The target is a MobA-like NTP transferase domain-containing protein from an unclassified Bacillus, possibly just one domain of it.

Target sequence: MNAIEQVKSRVWGIILAAGSSKRMGSPKLLLPYQNKPILWHVLNNSRKSALMGRTIVVNPYIPGLMEAASLPDIETVILNFNTFEGLSSSIKAGLSTVPKEAEGALFLLADQPLLTCCDINRVIGRFYRDKTRPLIVQASYHNQKGHPVLFHRSLFLEFNSLTGERGGKVILQNNKNQVVFADMGKSIEPDIDTVSDYENLNIYDRDDERFICVCKRYPYL

Starting minibinder, 67 residues: MSDDDDDERVYIIIRPIRDGGKRKYYIYLIIVRKSSGRRRSHRIYADEDNLELAILLLLALLRRRRR

In silico complex, binder last:
Amino acid sequence: MNAIEQVKSRVWGIILAAGSSKRMGSPKLLLPYQNKPILWHVLNNSRKSALMGRTIVVNPYIPGLMEAASLPDIETVILNFNTFEGLSSSIKAGLSTVPKEAEGALFLLADQPLLTCCDINRVIGRFYRDKTRPLIVQASYHNQKGHPVLFHRSLFLEFNSLTGERGGKVILQNNKNQVVFADMGKSIEPDIDTVSDYENLNIYDRDDERFICVCKRYPYL
Amino acid sequence: MSDDDDDERVYIIIRPIRDGGKRKYYIYLIIVRKSSGRRRSHRIYADEDNLELAILLLLALLRRRRR
């Protein structure tokens, strides 16, 4: 038995699933896509990546979400009962679970089911490309900035000053001269905020070669 | 009156135990006092059949302490 596929980075993933739903009538992350909840695809794709481990931050007041997030493959599920304090509380909750051994935290949006393990690995690979770890690696989609975003551990204390609905954009702005970009080689996928966004998602065939991720090895080595 | 736990933050952490066997979980109730940052935790164990019940029991423990 070989163990070649067991090489992992020292980057911890944080999946933010605690935000307010903008969907009328049902939680958007539980809407079906290709016979699985939208959230399932994010969990499944990130599982295949070179992430050391993952935390998902869940709003426990959303029915069914905790159960959908508590898959056997996830390393940590944190239920944030303080979601009324805004996005900043969910980010801080997620960061509090990152193990000491991790060199950084990579943020994933729970409503991006088309983001592949290869996409995640491109961001991780950029983090390790040079001898010195960059402070921030951000995904770039034909010069449009997006997720994932990876923050070096040395920035974690800076997040402690966030309040309300302030998020990672504040940290990005404060450190804009220290951001390096991972070229994703494709156009950005829109967030799922409306019924129309969800309907547009369903035109993608998961069997299409453009969306199939075959990550046989961690590519940063 | 709305004076319950305004001075505390509450988290529940679920950590699945990975192996070739049955699905099992450690579940932690974490309580942090806002004013001091002092942390208390309670840990329980659950298998896949009891995960939701375990969460409810931890929440019930929290509610009993708030009076």

The site centres on a target strand, Thr76 to Asn80, with Phe81 and Asn82 just beyond it and Met66, Glu67 and Glu85 on nearby helices. The binder's first strand pairs with that strand through backbone hydrogen bonds, while its helix rests against target Met66 and Phe81. All structures here are computer models, and the effects on binding are predicted from them, not measured. Each trial modifies the best design so far, called the parent.

## Trial 1: Strand, loop and helix

The changes are Val10→Gln + Arg18→Lys + Arg23→Met + Leu59→His. Strand residue Val10 makes a backbone hydrogen bond to target Asn82, and helix residue Leu59 touches target Phe81. In the binder's loop, Arg18 meets target Asp73 and Glu75, and Arg23 meets target Pro72.

The variant comes out level in the prediction, so the parent stays. Gln10 loses steady contact and the salt bridge from position 18 disappears, but Lys18 and Met23 touch target Pro72 and His59 adds target Tyr61. Gains and losses may cancel.

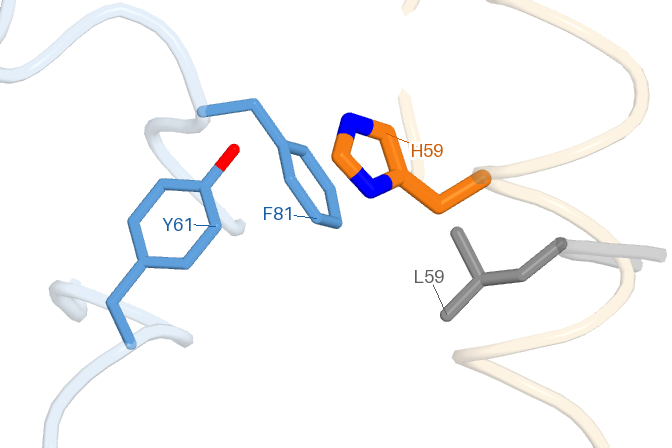
Leu59→His is shown with the old side chain gray, the new one orange, and target Tyr61 and Phe81 blue. Only one of the repeated predictions is pictured each time, with dashes for its possible hydrogen bonds; some don't hold up in repeat predictions, and the text doesn't count them.

## Trial 2: Reversing a charge

Arg9→Glu replaces a first-strand residue that lies against target Asn82 and forms a salt bridge with target Glu85.

By the model, this design is less likely to bind, and it is dropped. Its placement on the target is uncertain, but repulsion between the new carboxylate and target Glu85 is a plausible cause.

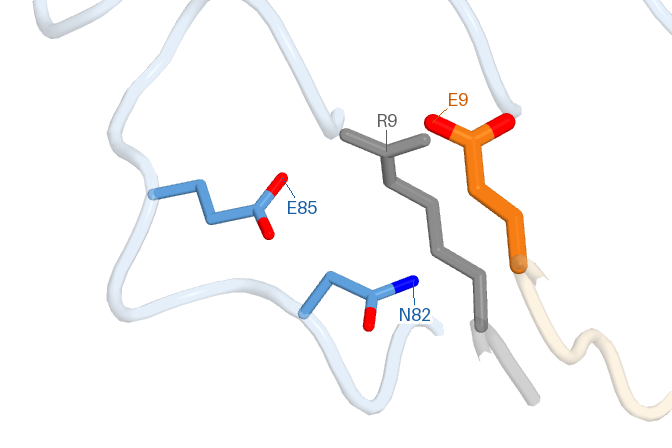
Arg9→Glu is shown beside target Asn82 and Glu85.

## Trial 3: Along the paired strand

This trial combines Ile12→Tyr + Ile14→Ser + Arg23→Met. Ile12 pairs backbones with target Leu79 and touches target Phe81, while Ile14 pairs with target Val77 and touches target Met66. Arg23 rests on target Pro72.

The prediction puts the variant far behind, with no reliable placement, and the parent stays. Tyrosine may crowd the hydrophobic contact and serine may underfill it, though this trial cannot separate the changes.

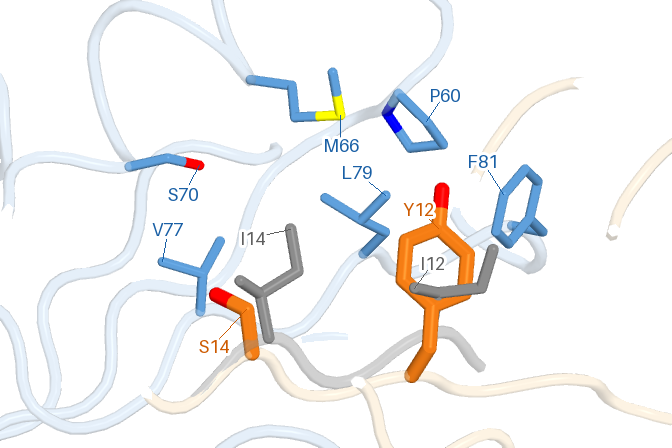
Ile12→Tyr + Ile14→Ser is overlaid on the parent's pose near target Met66, Val77, Leu79 and Phe81.

## Trial 4: Helix position 52

Glu52→Phe replaces an acidic helix residue lying close to target Glu67.

The variant comes out ahead in the prediction and becomes the parent. Phe52 packs against target Glu67, and binder Arg15 gains contact with target Thr76. Exchanging charge repulsion for packing probably explains the gain.

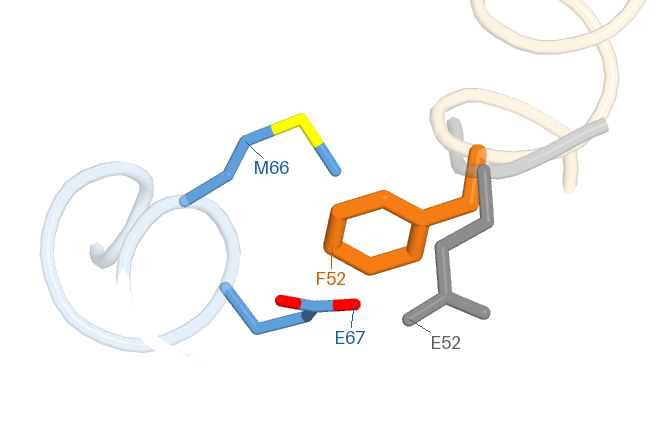
Glu52→Phe appears beside target Met66 and Glu67.

## Trial 5: One turn along

Ile55→Thr alters a helix residue that sits against target Met66.

The model rates this variant far less likely to bind, so it is set aside. Thr55 only grazes target Met66 and Leu79. With its present neighbours, the smaller, more polar side chain probably leaves this hydrophobic patch poorly covered.

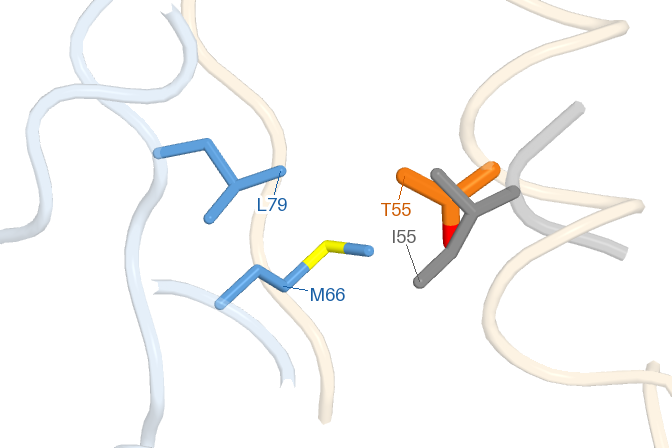
Ile55→Thr is shown with target Met66 and Leu79.

## Trial 6: Proline in a strand

Pro16→Arg changes a first-strand residue that touches target Glu75 in the parent.

This design is more likely to bind, by the model, and is carried forward. Arg16 hydrogen-bonds to the backbone of target Asp73 and makes both a salt bridge and a backbone pairing with target Glu75. The benefit may be twofold: arginine complements an acidic loop and has the backbone NH that proline lacks.

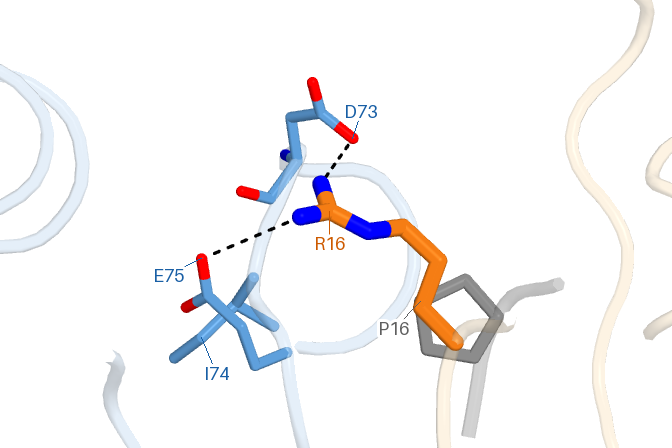
Pro16→Arg appears alongside target Asp73, Ile74 and Glu75.

## Trial 7: Strand position 15

Arg15→His replaces a residue that now only brushes target Glu75, Thr76 and Thr97.

The prediction is essentially unchanged, and Arg15 stays. His15 hydrogen-bonds to target Thr76, but such a bond may do little more than replace one to water.

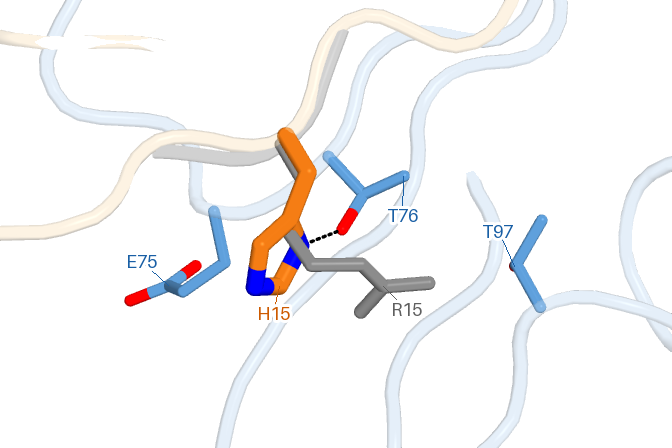
Arg15→His is shown near target Glu75, Thr76 and Thr97.

## Trial 8: Another positive side chain

Arg9→Lys returns to the strand residue that touches target Asn82 and forms a salt bridge with target Glu85.

Variant and parent are about equally likely to bind, by the model, so the parent stands. Lys9 keeps the Asn82 contact, lacks the bridge and lies near the like charge of target Lys92. The bridge therefore seems dispensable.

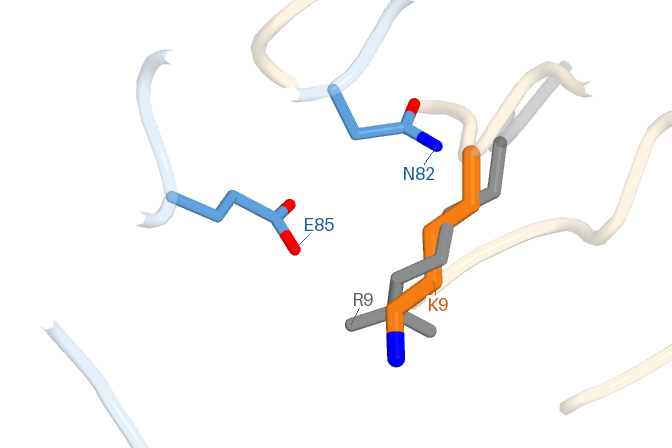
Arg9→Lys appears with target Asn82 and Glu85.

## Trial 9: Removing a hydroxyl

Tyr11→Phe trims a strand residue lying against target Ile78, Asn80 and Ala93.

The predicted result is a near tie, and the change is not kept. Phe11 retains the contacts with target Asn80 and Ala93, suggesting that the hydroxyl contributes little.

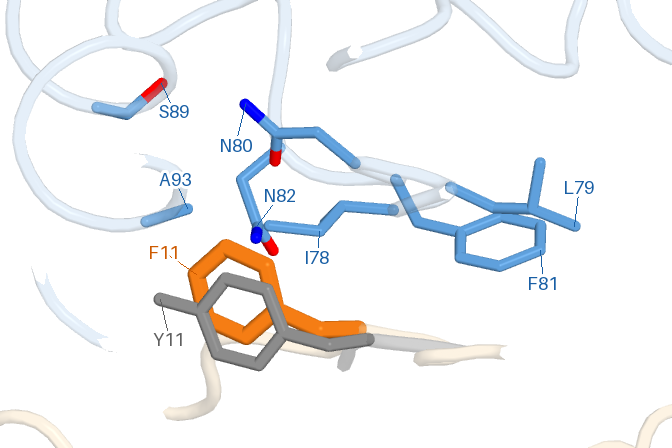
Tyr11→Phe is shown among target residues including Ile78, Asn80 and Ala93.

## Trial 10: Position 12 alone

Ile12→Tyr is now made by itself, at the strand position that contacts target Leu79 and Phe81.

It falls far behind in the prediction and is discarded. The model finds no convincing bound arrangement, perhaps because the large ring cannot fit while the strands stay paired. This change alone could account for trial 3.

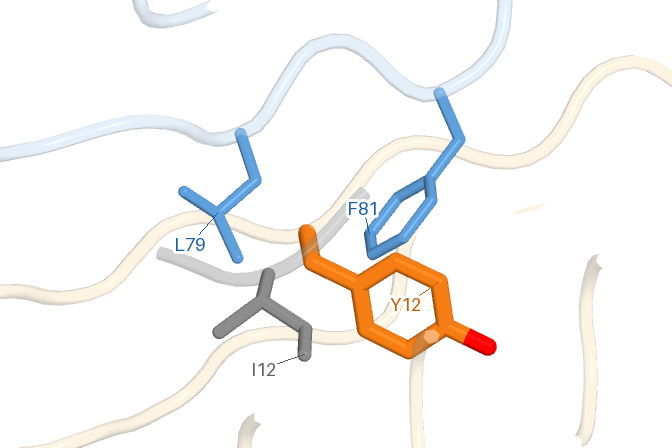
Ile12→Tyr appears beside target Leu79 and Phe81.

## Trial 11: Adjacent isoleucines

The changes are Asp5→Ile + Ile12→Tyr + Ile13→Val. Loop residue Asp5 has no lasting target contact, Ile12 touches target Leu79 and Phe81, and Ile13 touches target Ile78.

By the model, binding is far less likely, and the parent remains. Again no dependable placement emerges. Tyr12 is the probable cause, and the accompanying changes do not rescue it.

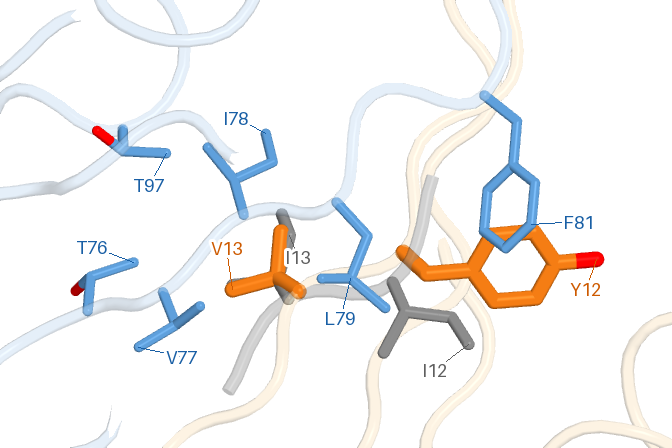
Ile12→Tyr + Ile13→Val is shown near target Ile78, Leu79, Phe81 and Thr97.

## Trial 12: Strand position 8

Glu8→Met replaces a residue in glancing contact with target Asn82.

The prediction hardly moves, so Glu8 stays. Met8 makes the same marginal contact, probably too distant for its chemistry to matter.

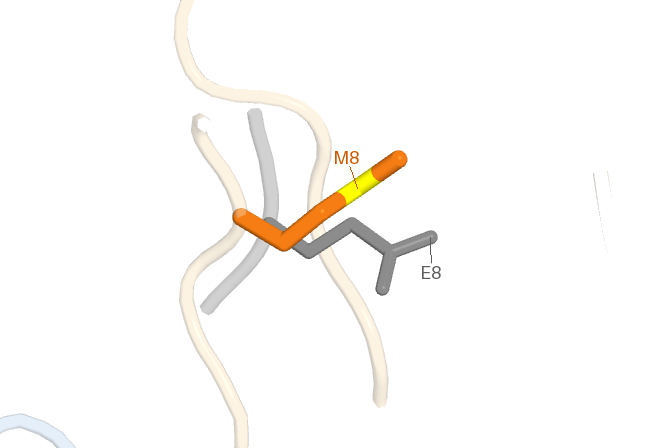
Glu8→Met is shown with no target residue close enough to draw.

## Trial 13: The second strand

Tyr25→Ile alters a second-strand residue with no consistent target contact.

The variant draws level in the prediction and is not adopted. Ile25 also stays off the target. Binder Arg16 trades its salt bridge for hydrogen bonds to the backbone of target Ser70, Leu71 and Ile74, apparently an even exchange.

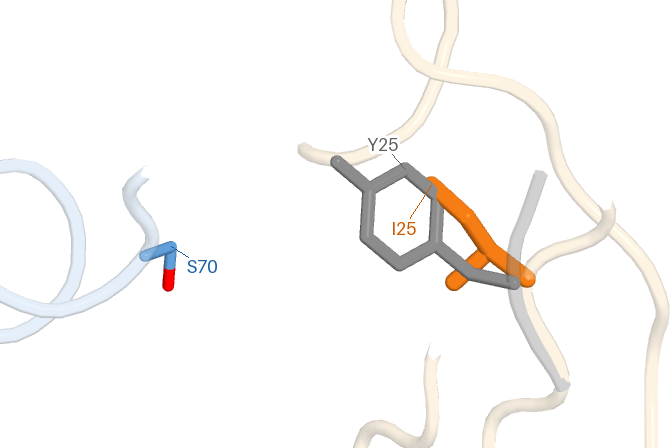
Tyr25→Ile appears with target Ser70.

## Trial 14: Strand and helix together

This trial makes Arg9→Lys + Tyr11→Phe + Phe52→Met + Leu56→Tyr. On the strand, Arg9 contacts target Asn82 and Glu85, and Tyr11 contacts target Ile78, Asn80 and Ala93. On the helix, Phe52 touches target Glu67, while Leu56 has no steady partner.

The combination comes out ahead in the prediction and becomes the parent. Met52 keeps the Glu67 contact, and Tyr56 lies against target Met66 while hydrogen-bonding to target Glu67. Since each strand change is neutral alone, the helix changes are the likelier source, though neither is tested separately.

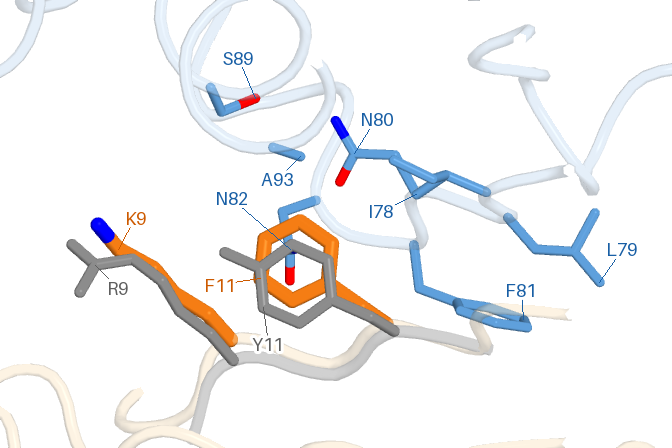
Arg9→Lys + Tyr11→Phe is shown near target Ile78, Asn80, Asn82 and Ala93.

## Trial 15: Around the rim

The changes are Glu8→Arg + Arg23→Ser + Met52→Ile. Glu8 skims target Asn82, Arg23 rests on target Pro72 and hydrogen-bonds to its backbone, and Met52 touches target Glu67.

The prediction places this variant behind, and it is dropped. Arg8 and Ile52 keep their predecessors' contacts, but Ser23 no longer holds the target and binder Arg16 loses its salt bridge. A looser grip on the acidic loop may be responsible, although no change is isolated.

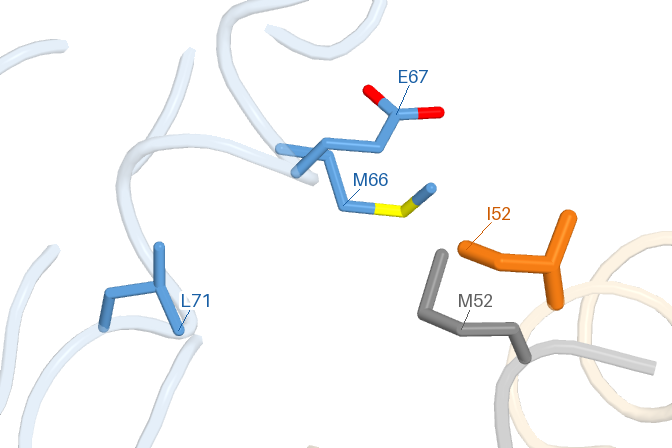
Met52→Ile appears near target Met66, Glu67 and Leu71.

## Trial 16: Along the helix face

Ile55→Thr + Leu59→Met + Leu62→Val reshapes the helix where Ile55 touches target Met66 and both leucines touch target Phe81.

The model finds this design more likely to bind, and all three changes are kept. Met59 spans target Met66, Leu79 and Phe81, Thr55 now sits against Met66, and Val62 still meets Phe81. Binder Arg66 adds a hydrogen bond to the backbone of target Phe81. Flexible methionine may fill space left by threonine, which would explain the contrast with trial 5.

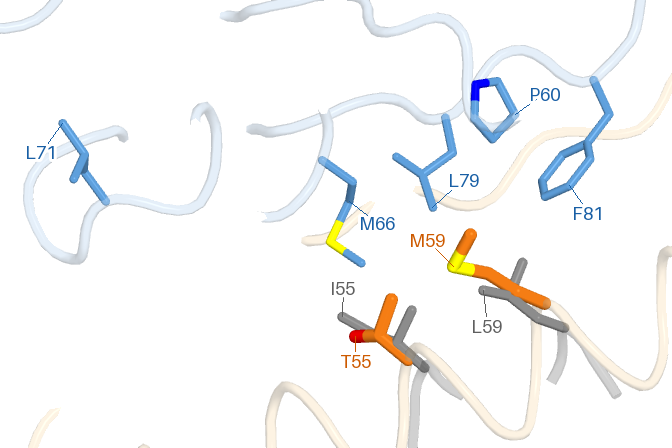
Ile55→Thr + Leu59→Met is shown with target Met66, Leu79 and Phe81.

## What the target wants

The best design comes from trial 16 and is far ahead of the start in the prediction. It carries Arg9→Lys + Tyr11→Phe + Pro16→Arg + Glu52→Met + Ile55→Thr + Leu56→Tyr + Leu59→Met + Leu62→Val.

Final sequence: MSDDDDDEKVFIIIRRIRDGGKRKYYIYLIIVRKSSGRRRSHRIYADEDNLMLATYLLMALVRRRRR

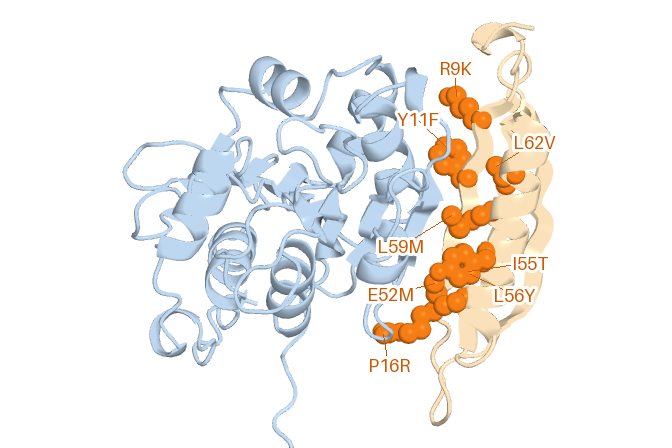
The final complex shows the target in pale blue, the binder in pale orange and the changed side chains as orange spheres.

The predictions favor a binder strand whose positions 10, 12, 14 and 16 pair with the target backbone, with isoleucines retained at 12 to 14 and either tyrosine or phenylalanine at 11. They favor arginine at 16, and possibly 23, facing the target's acidic loop, and accept arginine or lysine at 9.

On the binder's helix, they favor an uncharged, hydrophobic residue at 52 and, within the combinations tried, tyrosine at 56 and methionine at 59 to cover target Met66, Glu67, Leu79 and Phe81. They disfavor glutamate at binder positions 9 and 52, threonine at 55 without accompanying helix changes, and tyrosine at 12 in every setting tried.